Side-chain substitutions in a minibinder against a Sulfolobales methyltransferase

The target was a methyltransferase family protein from Sulfolobales.

Target sequence: MHKHDFRDEFHARLLDPKRKSIEDPEKFIPELLSGNEVVVDMGCGPGYYCPVLEKYSSKLYCVDIDEKALSLAKGRATKDSTVFLNEPATNTSIPSGVVDVVVFSNSFHDMDRESTYKETIRLLKPCGKVIIVDWKKEPTPMGPPLEVRMSRQDYSTIFKDFEIVKEFEPGPYHFGLVMKRKC

Starting minibinder sequence: MEPTLYLYVFSFFGFELPLVVLDDKGNIVYQTPPGGPKREEGQELYRELKKKPNVKVVNYEEFVRILKKI

A model of the two together, with the target as the first chain:
Amino acid sequence: MHKHDFRDEFHARLLDPKRKSIEDPEKFIPELLSGNEVVVDMGCGPGYYCPVLEKYSSKLYCVDIDEKALSLAKGRATKDSTVFLNEPATNTSIPSGVVDVVVFSNSFHDMDRESTYKETIRLLKPCGKVIIVDWKKEPTPMGPPLEVRMSRQDYSTIFKDFEIVKEFEPGPYHFGLVMKRKC
Amino acid sequence: MEPTLYLYVFSFFGFELPLVVLDDKGNIVYQTPPGGPKREEGQELYRELKKKPNVKVVNYEEFVRILKKI
């Protein structure tokens, strides 16, 4: 059997400590959360955002379809209350209407947009929020090909039941949005 | 008629642009070498593979489902 699971190198690179030089969640996540929210890290990967989200939420769900990524993410959590779900972002076991904030950090563009949008709506309380961190849709020295990136306008179009209430700069190659569900 | 191949480009911190191609049974039919390619080479390879009529670009959740046969 010559089948090779190459995901280990990619997950390790997602946790590279040098990533903070271009994207440091500690610099912006604390300003976006009050500490009282039920939060979902949707497409959490190996858990790069998990420590800061855990610290600034009352309850954290980490969702990823990749079981190898979640194994690493579990190693980064410090609270027994944090929940790890090996499920697709399009259909989770989280109850309807209990989530205050859904976070998509470099992840929404890697999901089925319509189905993930519907799941996000199902999860959120009225007036709930979405936090987006994603690669700018312009040439950058790192990140995915331009063709797979989403712009601010793409997010505004897809998240039609939300309004942008804040824009922020997570780093030189990323943009950030806080979108609030119209209520 | 050639069978469908599924192309995924990995997004991570770094100057490289690695990619993988799967068949419809989840077998890796091509992958870039560890530590490479450099971004320009990866983008050229992506564009050339994407031009093939039997190649479909997939997102990460689709990629994982095909790889794991779920």

All structures and binding effects described here were computed rather than measured.

The first mutant combined Phe12Gln, Gly26Trp and Tyr46His, and its predicted affinity was far lower than that of the starting design. Binder Phe12, in a loop, had rested against target Phe10, Arg13 and Leu14, and glutamine no longer reached the leucine. In the binder's first helix, His46 kept the tyrosine's contact with target Pro145 but lost Glu147. Loop position 26 had no lasting contact before or after. Removing a ring from a partly nonpolar patch was a plausible cause, although the substitutions were not tested separately.

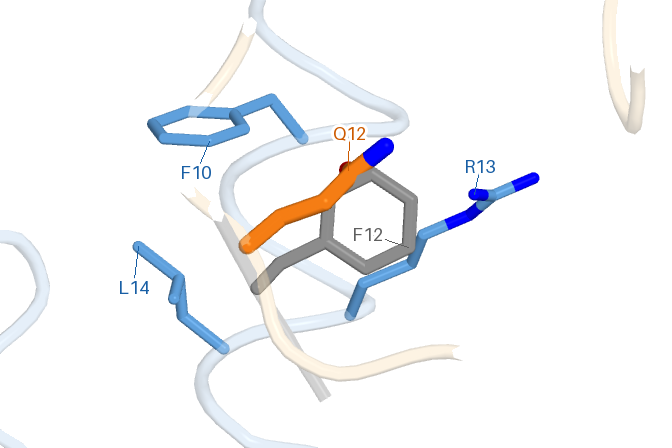
Phe12Gln is shown with the old side chain in gray, the new one in orange and target Phe10, Arg13 and Leu14 in blue. These views use one predicted model apiece and draw its polar contacts as dashes; the description keeps to bonds found in a majority of the models.

The binder bearing Ser11Met, Val20Phe and Arg39Ile was predicted to engage the target far less tightly than the starting design. From the first helix, binder Arg39 had hydrogen-bonded to the backbone of target Thr140, Gly143 and Pro144. Isoleucine has no side-chain donors, and it fell out of contact. The pose shifted, with binder Met11 lying along that target loop in place of the serine's hydrogen bond to target Trp135. Binder Phe20, on the second strand, reached target Arg7 as well as Phe6. The added packing apparently could not replace what had been lost.

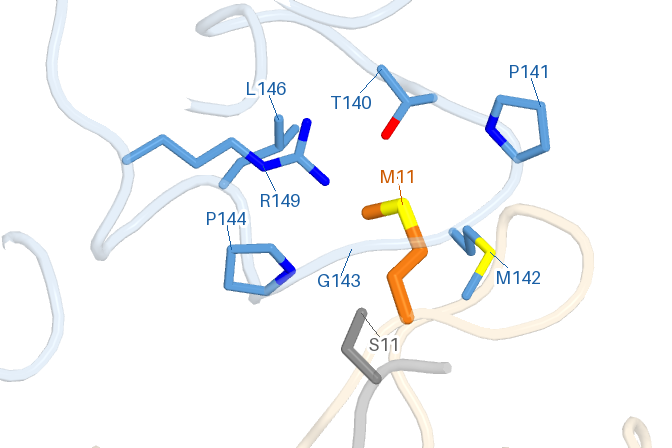
Ser11Met is shown beside the target segment from Thr140 to Pro144, with the old binder superimposed on the new pose.

With Phe10Val, Gly14Leu and Pro18Leu, all in one binder loop, predicted binding deteriorated sharply relative to the starting design. Valine still touched target Phe6 and Phe10. Both leucines added contacts where there had been little or none, binder Leu14 with target Arg13 and binder Leu18 with target Phe6. These contacts did not explain so large a loss, which may have reflected valine's smaller surface or the removal of glycine and proline, residues that often set a loop's shape.

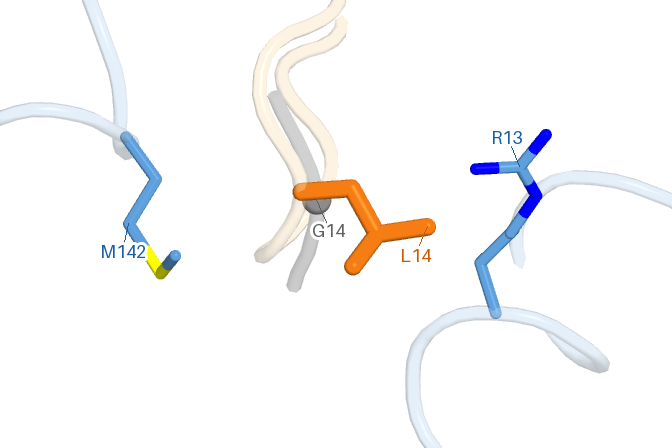
Gly14Leu is shown with target Arg13 and Met142.

The mutant carrying only Asn59Trp underperformed the starting design in predicted binding. Just before the binder's second helix, Asn59 had lain against target Asp110 and Met111 and hydrogen-bonded to the methionine's backbone. Tryptophan kept the packing but not the bond, and nearby binder Glu61 lost its hold on both target residues. A compact polar side chain therefore seemed to suit this close approach of the two chains better than a bulky ring.

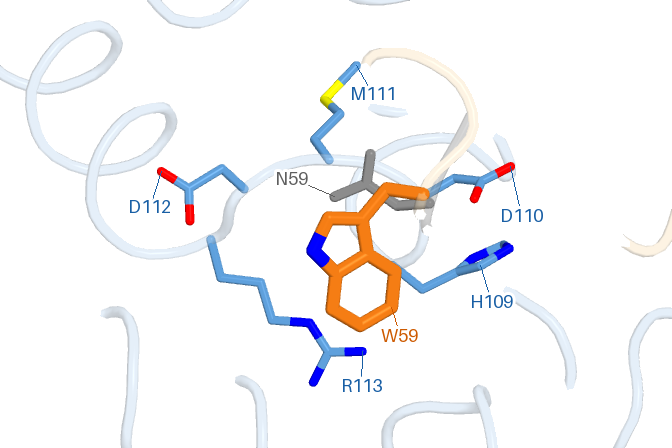
Asn59Trp is shown with the target segment from His109 to Arg113.

Modelling suggested that Phe10Arg, Ser11Lys and Glu16Arg together greatly loosened binding compared with the starting design. The original loop residues had, respectively, covered target Phe6 and Phe10, hydrogen-bonded to target Trp135 and formed a salt bridge with target Arg13. The mutant could not be placed reliably on the target, so its contacts were unknown. Three new positive charges were probably a poor match for an aromatic surface bordered by arginine.

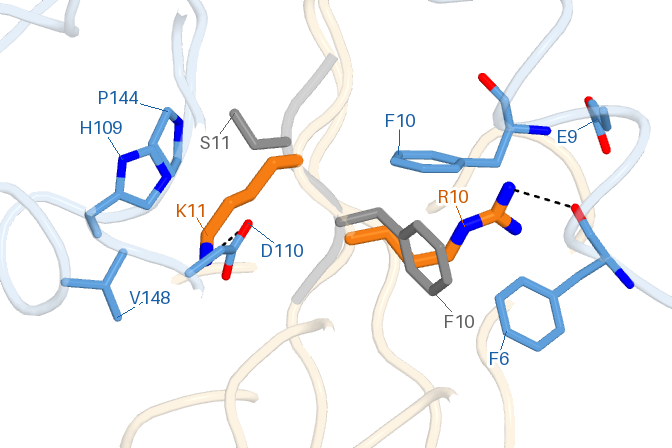
Ser11Lys and Phe10Arg are shown with target residues including Phe6, Phe10 and Pro144.

The computed affinity of the mutant with Leu17Tyr, Tyr46Gln and Glu61Asp was about the same as that of the starting design, which was retained. Binder Leu17 had sat against target Pro144 and Pro145, whereas tyrosine only grazed that loop. Binder Gln46 exchanged packing for a hydrogen bond to target Glu147. In the second helix, the shorter Asp61 kept its backbone bond to target Asp110 but lost Ile65, Pro88, Ala89 and Met111. New bonds from binder Ser11 and Phe12 to target Gly143, and a salt bridge from binder Lys50 to target Glu147, may have offset the losses.

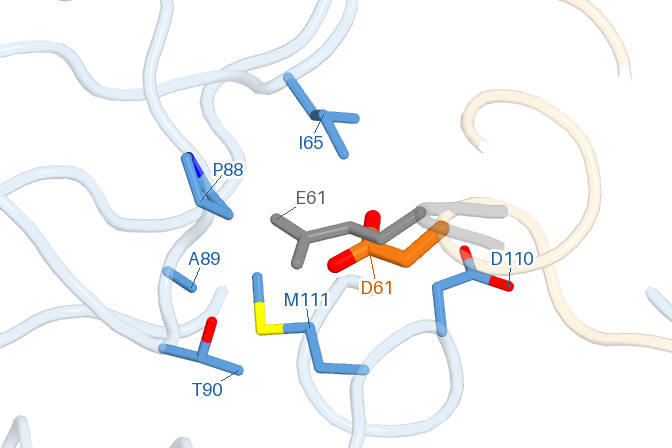
Glu61Asp is shown with target Ile65, Pro88, Ala89, Thr90, Asp110 and Met111.

The binder bearing Phe63His was predicted to hold the target less tightly than the starting design. Binder Phe63 had reached from the second helix to target Phe6, but histidine made no persistent contact. Binder Tyr60 also lost its backbone-to-backbone bond with target Asp110. The smaller, more polar imidazole appeared to be an inadequate replacement for a phenyl ring here.

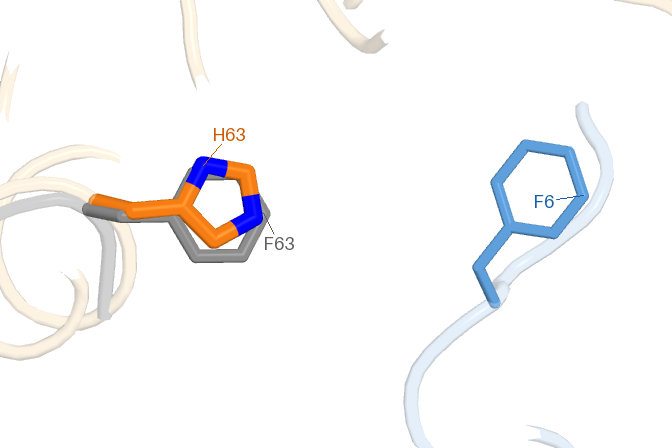
Phe63His is shown with target Phe6.

With Ser11Pro, Asp24Glu and Tyr46Phe, predicted binding improved over the starting design, and all three were carried forward in the best design so far. Binder Pro11 gave up the serine's bond to target Trp135 but fitted against target Phe10 and Gly143 as well as Pro144. Its neighbours also gained, binder Phe10 reaching target Arg7 and binder Phe12 reaching target Phe6 and Glu9 while leaving Leu14. Binder Phe46 still met target Pro145 and Glu147 without the hydroxyl, and loop position 24 stayed out of contact. Proline may have stiffened the loop in a useful shape, but no mutant isolated its contribution.

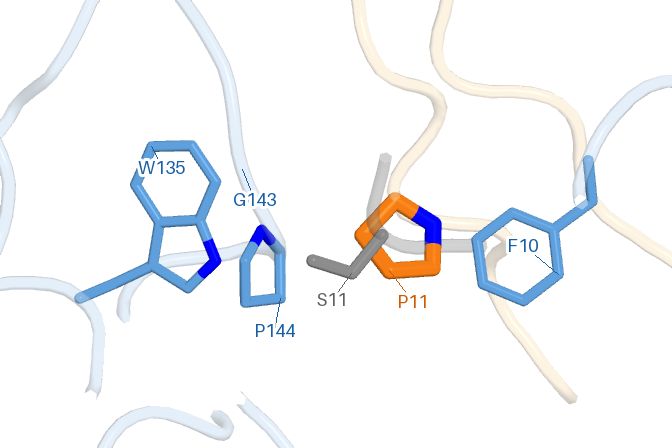
Ser11Pro is shown with target Phe10, Trp135, Gly143 and Pro144.

The mutant carrying Phe10Arg, Ile28Val and Pro33Gln fell far short of the best design so far in predicted binding. Binder Phe10 had spanned target Phe6, Arg7 and Phe10, and arginine retained only the last. In other binder loops, Val28 lost the isoleucine's contact with target Lys3, and Gln33 lost the proline's faint contact with target Phe6. Placing a charge among aromatic rings, close to target Arg7, was a likely contributor.

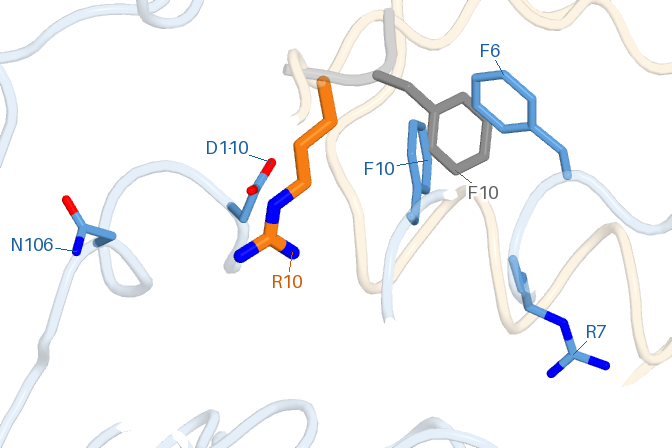
Binder Phe10Arg is shown with target Phe6, Arg7, Phe10, Asn106 and Asp110.

The modelled complex suggested that Pro18Leu alone greatly loosened binding compared with the best design so far. Both proline and leucine touched target Phe6, but contacts changed elsewhere in the loop. Binder Phe12 lost target Phe6 and Glu9, while binder Phe13 lost its backbone hydrogen bond to target Arg13 and picked up target Leu14 and Trp135. Because its ring restricts the backbone, Pro18 probably served to position these aromatic residues.

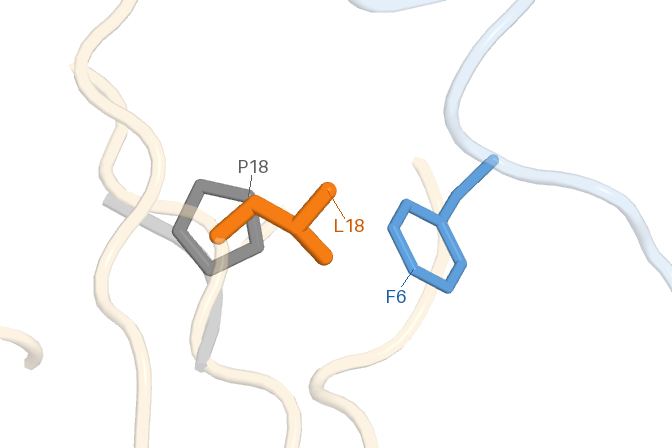
Pro18Leu is shown with target Phe6.

For the mutant with Phe10Met, Pro18Ile and Gln31Leu, predicted affinity was lower than that of the best design so far. Methionine kept target Phe6 and Phe10 but not Arg7, and binder Ile18 met target Phe10 instead of Phe6. On the third strand, binder Gln31 had touched target His4 and Phe6 and bonded to the histidine's backbone; leucine, unable to make that bond, also lay against target Phe10. Nonpolar character alone seemed insufficient to preserve the fit.

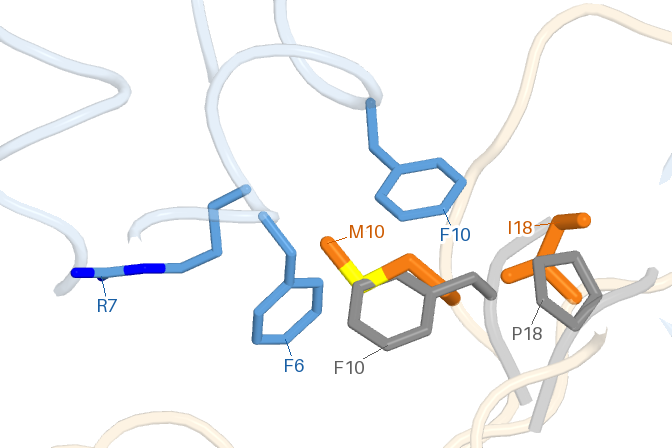
Binder Phe10Met and Pro18Ile are shown with target Phe6, Arg7 and Phe10.

The binder bearing Phe15Gly was predicted to engage the target more tightly than the best design so far, and the substitution was carried forward. In the binder's aromatic loop, Phe15 had leaned on target Pro141 and Met142, which glycine scarcely brushed. The contacts thus did not account for the gain. Glycine may have relieved crowding or allowed a more comfortable backbone turn.

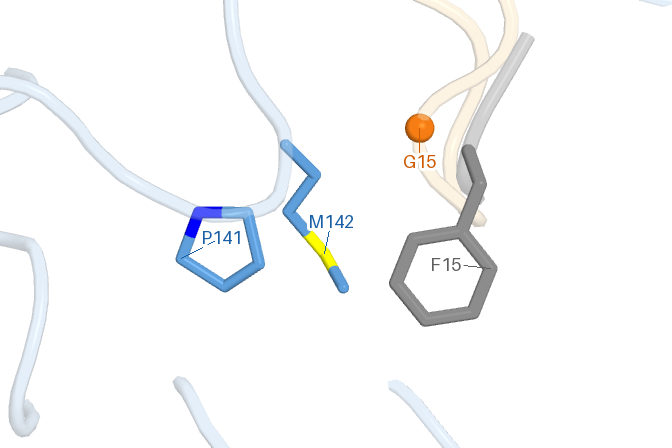
Phe15Gly is shown with target Pro141 and Met142.

With Phe13Tyr, Gly35Glu and Arg39Tyr, predicted binding deteriorated relative to the best design so far. Binder Phe13 had nestled among target Arg13, Asp16, Lys18, Arg19, Ile22 and Met142. Tyrosine hydrogen-bonded to target Arg19 and Glu23 and touched Ile22 and Trp135, but left the rest. Binder Glu35, replacing a loop glycine without stable contacts, only skimmed target Arg13. Binder Tyr39 traded the arginine's bond to target Thr140 for one to Arg149, removing a close pairing of like charges. The new hydrogen bonds apparently did not make up for the lost interactions.

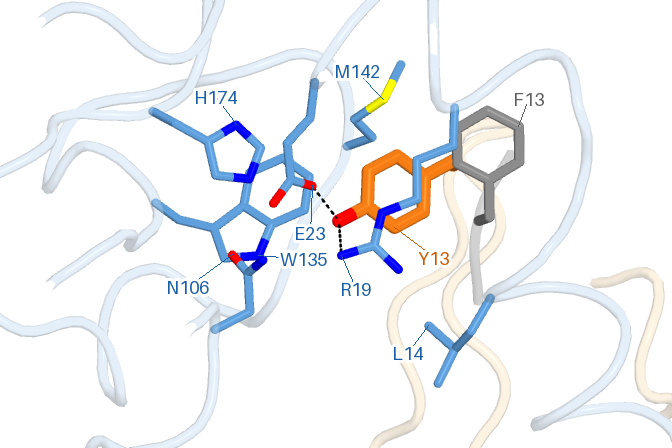
Phe13Tyr is shown with target residues including Arg19, Glu23, Trp135 and Met142.

The mutant carrying Leu67Tyr roughly matched the best design so far in predicted binding and was not kept. Near the end of the binder's second helix, tyrosine preserved the leucine's contact with target Arg7 and added Asp5. Binder Lys68, however, came near the like charge of target Arg7. Either the effects cancelled or the extra contact was worth little.

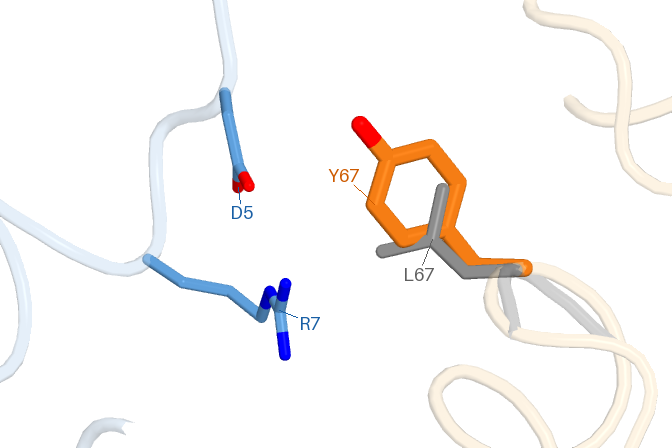
Leu67Tyr is shown with target Asp5 and Arg7.

The modelled complex suggested that Glu16Gln loosened binding compared with the best design so far. The binder's loop glutamate had formed a salt bridge with target Arg13, which glutamine hardly touched, and binder Phe13 also lost target Asp16. Since the two side chains are almost equal in size, the result pointed to the negative charge as the useful feature.

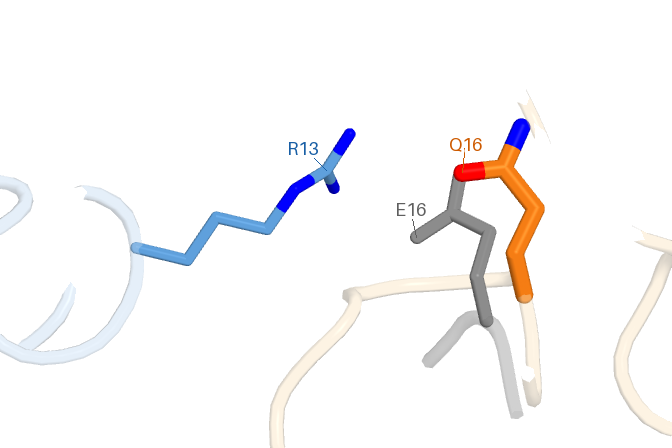
Glu16Gln is shown with target Arg13.

The predicted affinity of the mutant with Phe12Ala, Arg39Tyr and Lys68Arg was far lower than that of the best design so far. Binder Phe12 had covered target Phe6, Glu9, Phe10 and Arg13, whereas alanine made only a backbone bond to target Gly143. Binder Tyr39 behaved as before, and Arg68, in the second helix, kept the lysine's salt bridge to target Glu67. Loss of the ring was the likeliest cause, although Arg39Tyr could have shared in it.

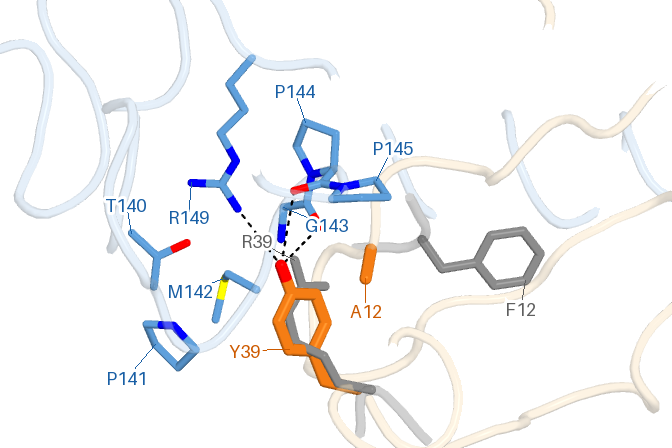
Arg39Tyr and Phe12Ala are shown with target Thr140 through Pro145 and Arg149.

The best design overall carried Ser11Pro, Phe15Gly, Asp24Glu and Tyr46Phe. Its interface was modelled with confidence, and it was predicted to bind far better than the starting design.

Final minibinder sequence: MEPTLYLYVFPFFGGELPLVVLDEKGNIVYQTPPGGPKREEGQELFRELKKKPNVKVVNYEEFVRILKKI

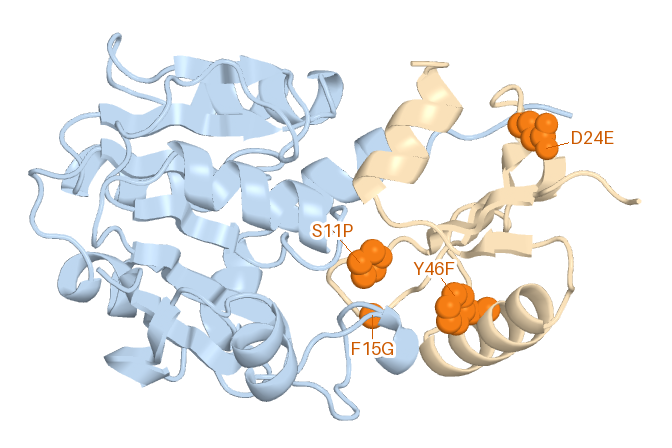
The whole final complex is shown with the target in pale blue, the binder in pale orange and the substituted side chains as orange spheres.

Overall, the predictions favored a precisely shaped aromatic loop lying against the target's Phe6, Phe10 and Arg13 and its segment from Met142 to Pro144. In the binder, this meant phenylalanine at 10, 12 and 13, proline at 11 and 18, glycine at 15 and a negative charge at 16. Single substitutions supported the choices at 15, 16 and 18, while the others rested on combined mutants.

Around that loop, the predictions favored binder side chains able to hydrogen-bond to the target backbone, namely Asn59 and, less certainly, Gln31 and Arg39, together with phenylalanine over histidine at 63. Binder Tyr60 and Glu61 held target Asp110 through their backbones, and binder Arg47 and Lys68 paired with target Glu147 and Glu67, though their individual worth was not tested. Binder positions 17, 46, 61 and 67 tolerated some variation. The changes to avoid were positive charge or smaller side chains at binder positions 10 to 12, loss of Pro18, neutralizing Glu16 and bulk at position 59.